Biochemist: Which surface of the head completion nuclease does this minibinder cover? Here are the sequences.

Target: MSKYAQGKFQLQNPQKYVGNKTPTYRSSWEYVFMQFCDNNPNILQWASEAVHINYKNPLTGKNTIYVPDFLLTYQDAHGKPHAEVVEVKPKKETTLEGAKNVRDQAAAILNMAKWEAARIWCKAHGMTFRIVTEDMIFHQGRK

Starting binder: DEDLSDDELIDRLLAEGKRDQIRRIVDYYRRHEARIMNSILGVDDDGFLSLDEYARFFRGDDR

Structural biologist: The binder's first two helices lie along the target helix bearing R103, I109 and M112, and the loop around L59. Its third helix reaches the target's F33, F36, R130 and M136. Every structure and binding effect we discuss is computed, not measured.

Biochemist: Do Y29M in helix 2 and F58M in helix 3 make the binder stickier?

Structural biologist: No, it is predicted to be less sticky. Of the target's P58, I109 and M112, position 29 keeps only M112, while position 58 slides away from the target's F33 as the pose shifts. Flexible methionines may brace these surfaces less well than rings. The starting design remains the incumbent, our best so far.

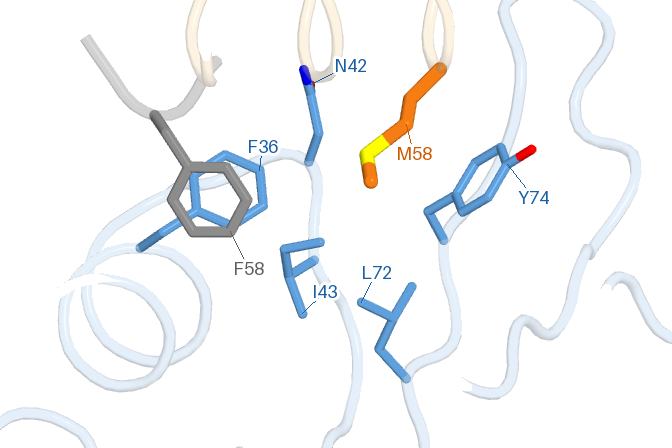
F58M near the target's F36, N42 and Y74, with the old binder laid onto the new pose: old side chain gray, new orange, target residues blue. Here and below, any dashes link polar atoms that lie close in one sampled model; the discussion ignores those that don't recur across predictions.

Biochemist: Do L14K in helix 1 and R23Y in helix 2 weaken the interaction?

Structural biologist: Yes, the prediction is far weaker, without a reliable pose. The binder's L14 rests against the target's R103, where lysine might be repelled, and its R23 only grazes the target's V102. Either substitution could be responsible.

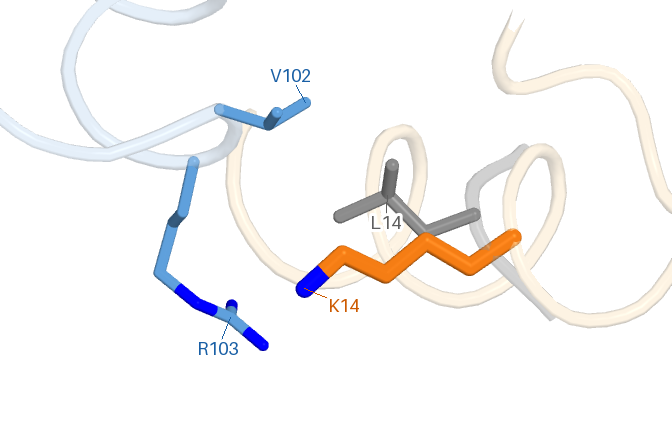
L14K beside the target's V102 and R103.

Biochemist: With V26I and S39R in helix 2, plus G47P in the following loop, does the candidate hold on as well?

Structural biologist: Yes, about as well in the model, so the incumbent stays. Isoleucine adds contact with the target's V102, arginine trades a hydrogen bond to the target's R119 for a salt bridge to E116, and position 47 remains peripheral. The binder's D7 loses its salt bridge, so gains and losses may cancel.

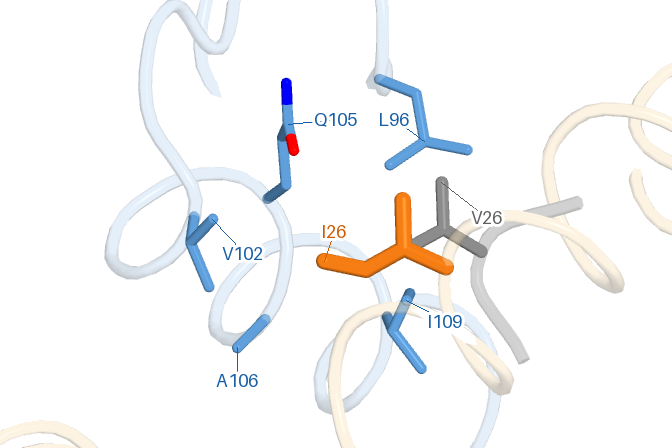
V26I among the target's V102, Q105 and I109.

Biochemist: What do E33A in helix 2, G47A and Y54W in helix 3 do to target engagement?

Structural biologist: Probably little, so none is kept. Alanine 33 gives up the target's L96 and M112, and alanine 47 hardly reaches the target. Tryptophan retains the hydrogen bond to the target's E84 and adds F33, F36 and V132, perhaps offsetting that loss.

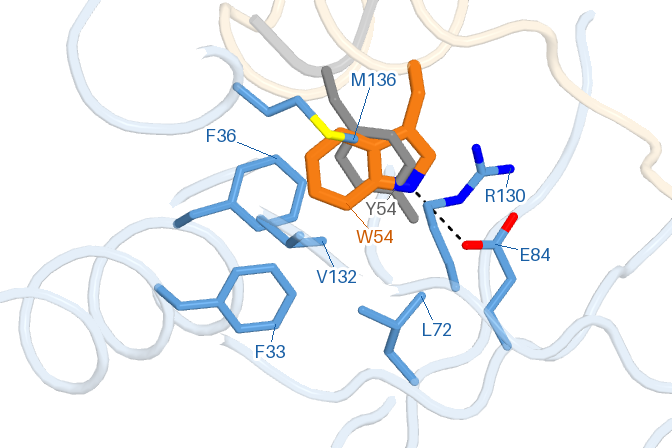
Y54W among the target's F33, F36, E84 and R130.

Biochemist: Does R19W, in helix 2, make it stickier?

Structural biologist: No, less sticky by prediction. Both side chains touch the target's V102, and the contacts offer no clear explanation.

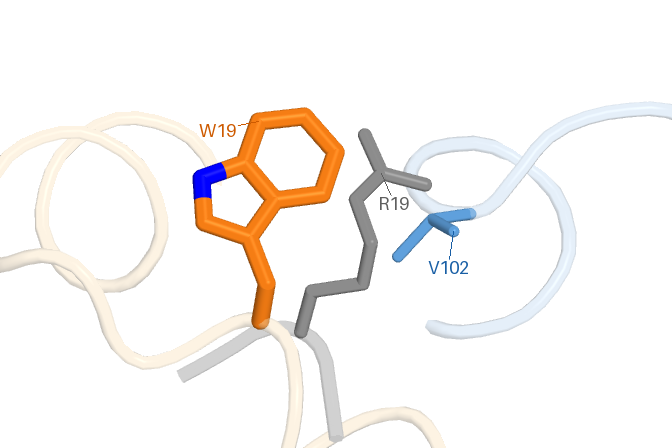
R19W next to the target's V102.

Biochemist: Does D11E, in helix 1, weaken the interaction?

Structural biologist: No, the computed interaction is essentially unaffected. Either acid forms a salt bridge with the target's R103, so the extra length seems immaterial. Aspartate stays.

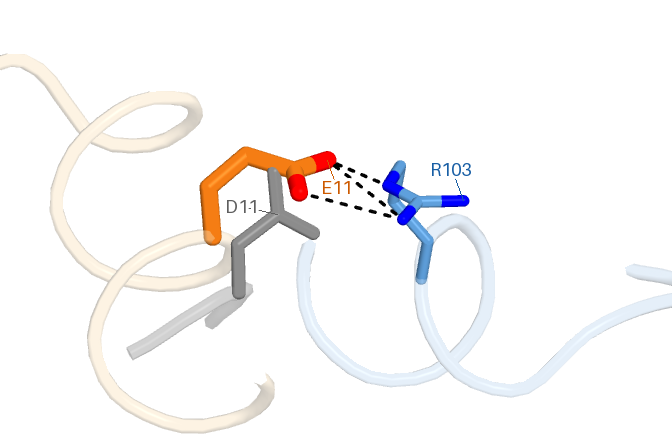
D11E beside the target's R103.

Biochemist: Does the I22V candidate, altered in helix 2, still hold on as well?

Structural biologist: No, it is expected to hold less well. Valine still meets the target's V102, and the binder's Q21 even gains a hydrogen bond. The missing methyl group may loosen the fit, but the contacts don't show it.

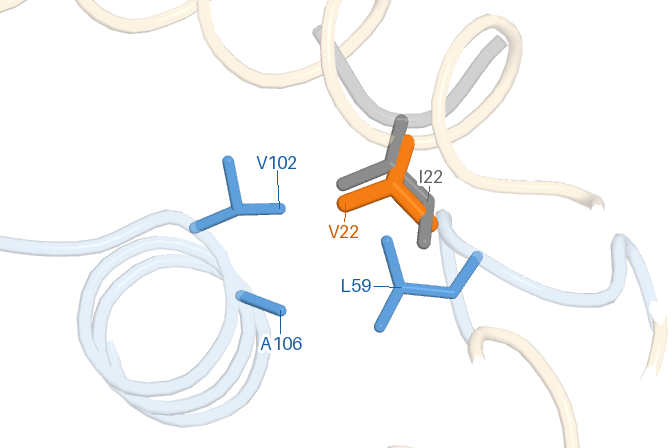
I22V near the target's L59, V102 and A106.

Biochemist: Predict the consequence of G42D and L49D, both in the loop after helix 2.

Structural biologist: Probably no change in engagement. Aspartate 42 only brushes the target's R119, while position 49 loses the target's Y74 and a backbone hydrogen bond to R130. The loop seems tolerant, but neither substitution is kept.

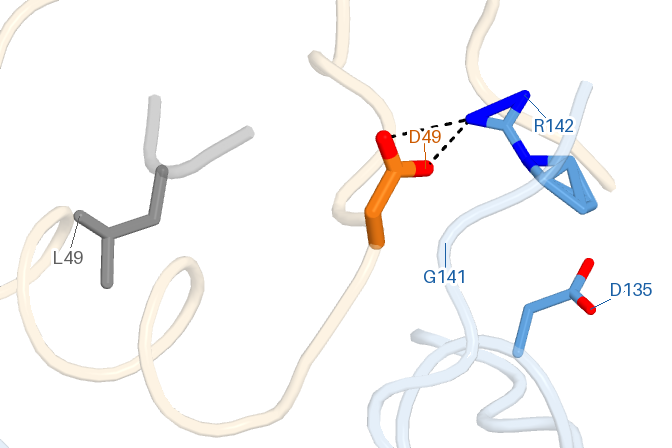
L49D near the target's D135, G141 and R142, with the old binder laid onto the new pose.

Biochemist: Does D7F, in helix 1, make the binder stickier?

Structural biologist: Yes, the model has it stickier. Phenylalanine sacrifices a salt bridge to the target's R103 but lies against that arginine and A107. Covering nonpolar surface is plausibly worth more, especially as the binder's D11 still pairs with the charge. This becomes the incumbent.

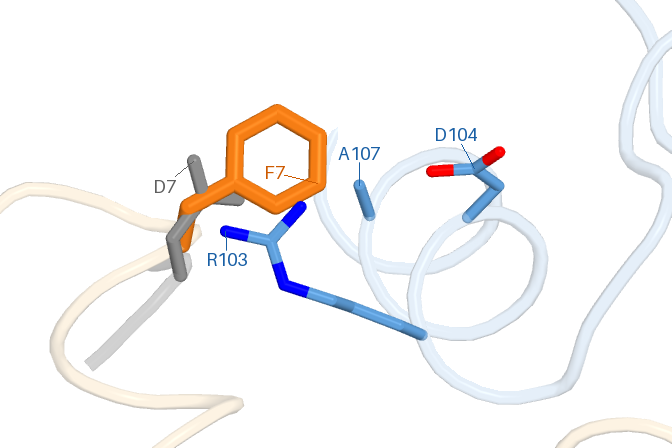
D7F against the target's R103 and A107.

Biochemist: Do D6E and D11M, with D62P in the tail, weaken the interaction?

Structural biologist: Yes, severely in the prediction, which finds no trustworthy arrangement. In the incumbent, D6 pairs with the target's K114 and D11 with its R103, while D62 has no steady partner. Removing the remaining acid beside that arginine is a plausible cause, though not an isolated one.

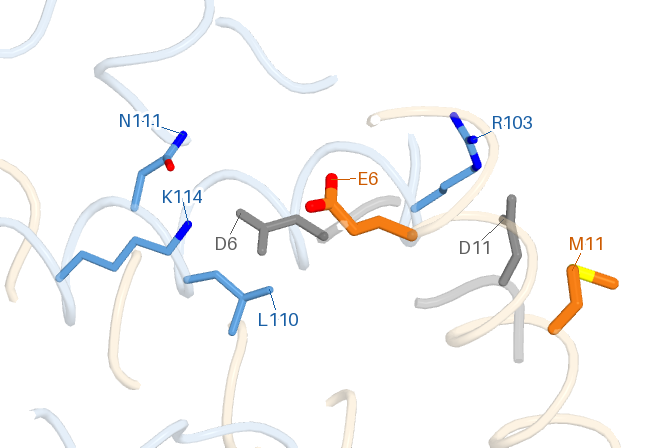
D6E and D11M near the target's R103, L110 and K114, with the candidate laid onto the earlier pose.

Biochemist: Does L13V, in helix 1, hold on as well as the incumbent?

Structural biologist: No, its predicted hold is far poorer, with no dependable pose. Leucine reaches the target's L59. Valine is shorter and less suited to helices, so it may undermine that contact or the helix itself.

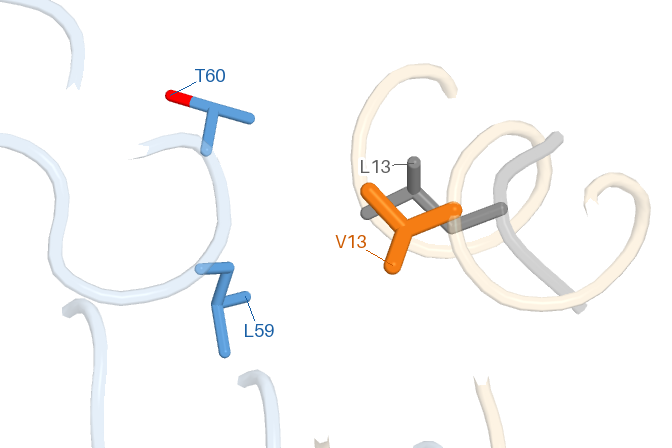
L13V beside the target's L59 and T60.

Biochemist: What follows from I25A and V26I in helix 2, with L51D in helix 3?

Structural biologist: Probably stronger engagement, and all three enter the incumbent. Alanine largely withdraws from the target's P58, L59 and I109, isoleucine adds A106, and aspartate stays against M136. The binder's R35 also gains a salt bridge to the target's E116. Trimming one side chain while enlarging its neighbor may seat the helix better, but no substitution can claim the credit alone.

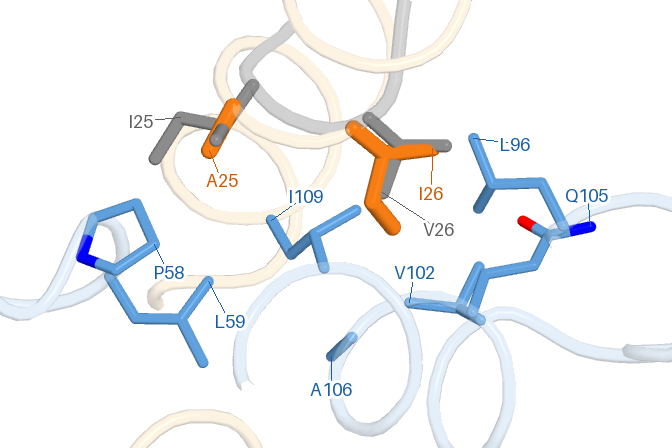
V26I and I25A near the target's L59, A106 and I109.

Biochemist: Does F57Y, in helix 3, make it stickier?

Structural biologist: No, about equally sticky as modelled. Tyrosine keeps the target's N42 but loses F36, I43, Y74 and a backbone hydrogen bond to N40. The contacts don't explain why that costs so little. Phenylalanine stays.

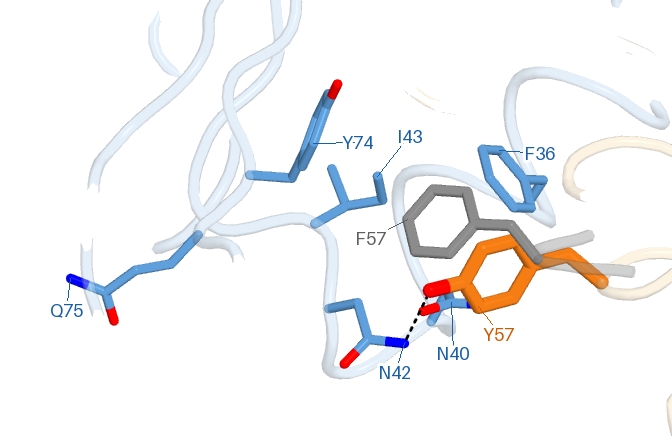
F57Y near the target's F36, N42 and Y74.

Biochemist: Do I40Y, in helix 2, and F58M weaken the interaction?

Structural biologist: No, the prediction is essentially unchanged, and so is the incumbent. Tyrosine keeps the target's W115 and E116, exchanging F129 for M112, R119 and I131. Methionine touches the target's F33 as well as F36. Both sites seem to accept other bulky residues.

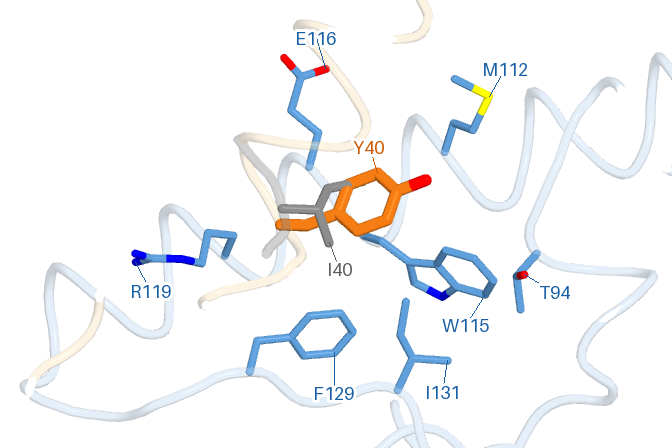
I40Y among the target's M112, W115 and R119.

Biochemist: With L41F, at the end of helix 2, and Y54W, does it hold on as well?

Structural biologist: Yes, and even better by prediction, making this the incumbent. Phenylalanine reaches the target's I131, where leucine has no steady contact. Tryptophan adds the target's F33, F36, Y74 and V132 while still hydrogen bonding to E84, which suits a greasy pocket with a polar edge. Its earlier combination brings no gain, though, so the credit belongs to the pair.

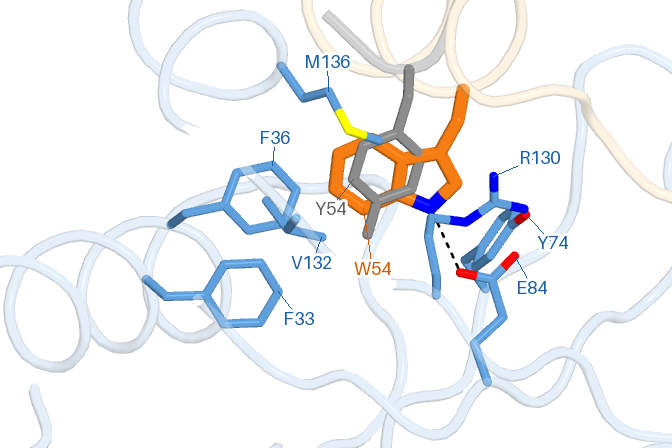
Y54W among the target's F33, F36, Y74 and E84.

Biochemist: Predict the consequence of Y29I and E33L.

Structural biologist: Probably weaker engagement, so both are dropped. Isoleucine keeps the target's I109 but loses P58 and M112. Leucine moves from the target's L96 to M112, which the binder's I36 and M37 no longer touch. As with Y29M, losing the ring's reach may contribute.

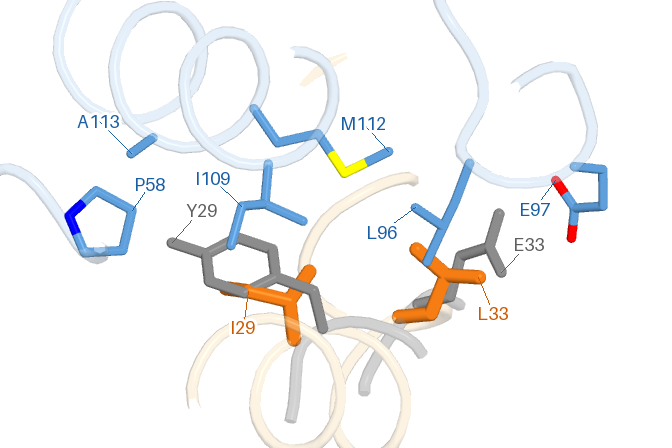
Y29I and E33L near the target's P58, I109 and M112.

Biochemist: Does I26S make the binder stickier?

Structural biologist: No, it is predicted to be far less sticky. Isoleucine nestles against the target's Q105 and A106, whereas serine only skims Q105 and I109. A small polar side chain probably leaves a gap that valine or isoleucine fills.

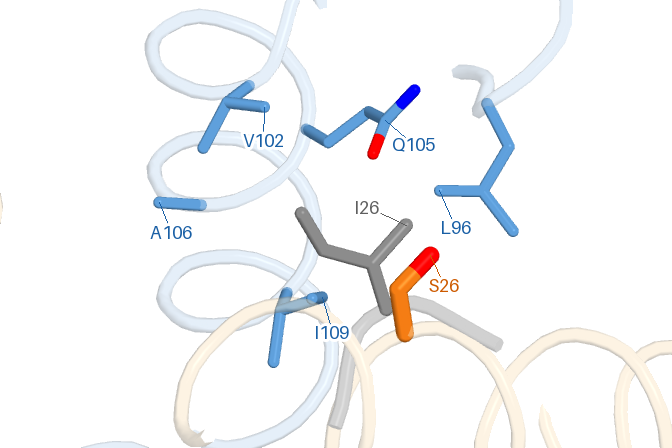
I26S near the target's Q105, A106 and I109.

Biochemist: Which design comes out best overall?

Structural biologist: The one carrying D7F, I25A, V26I, L41F, L51D and Y54W, with a confidently modelled interface and far better predicted binding than the start.

Final binder: DEDLSDFELIDRLLAEGKRDQIRRAIDYYRRHEARIMNSIFGVDDDGFLSDDEWARFFRGDDR

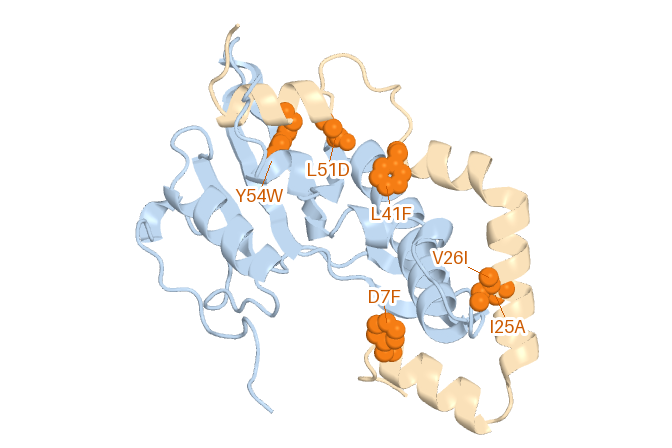
The final complex, target pale blue and binder pale orange, with side chains that differ from the start as orange spheres.

Biochemist: So what does this target want from a binder?

Structural biologist: The predictions favor nonpolar coverage flanked by acids. On the binder, that means phenylalanine at 7 against the target's R103 and A107, leucine at 13 and isoleucine at 22 beside its L59, and a branched hydrophobic residue at 26 against its Q105 and A106. Binder I10, never varied, also sits in this patch, while acids at 6 and 11 meet the target's K114 and R103.

Further along, they favor tyrosine at binder position 29, spanning the target's P58, I109 and M112. Aromatics at 41 and 54, supported only as a pair, cover the target's I131 and the pocket around its F33 and E84.

They argue against shortening binder residues 13 or 22, serine at 26 and tryptophan at 19. Less certainly, because those substitutions come in combination, they disfavor losing the ring at 29, removing the acid at 11, or placing a positive charge beside the target's R103.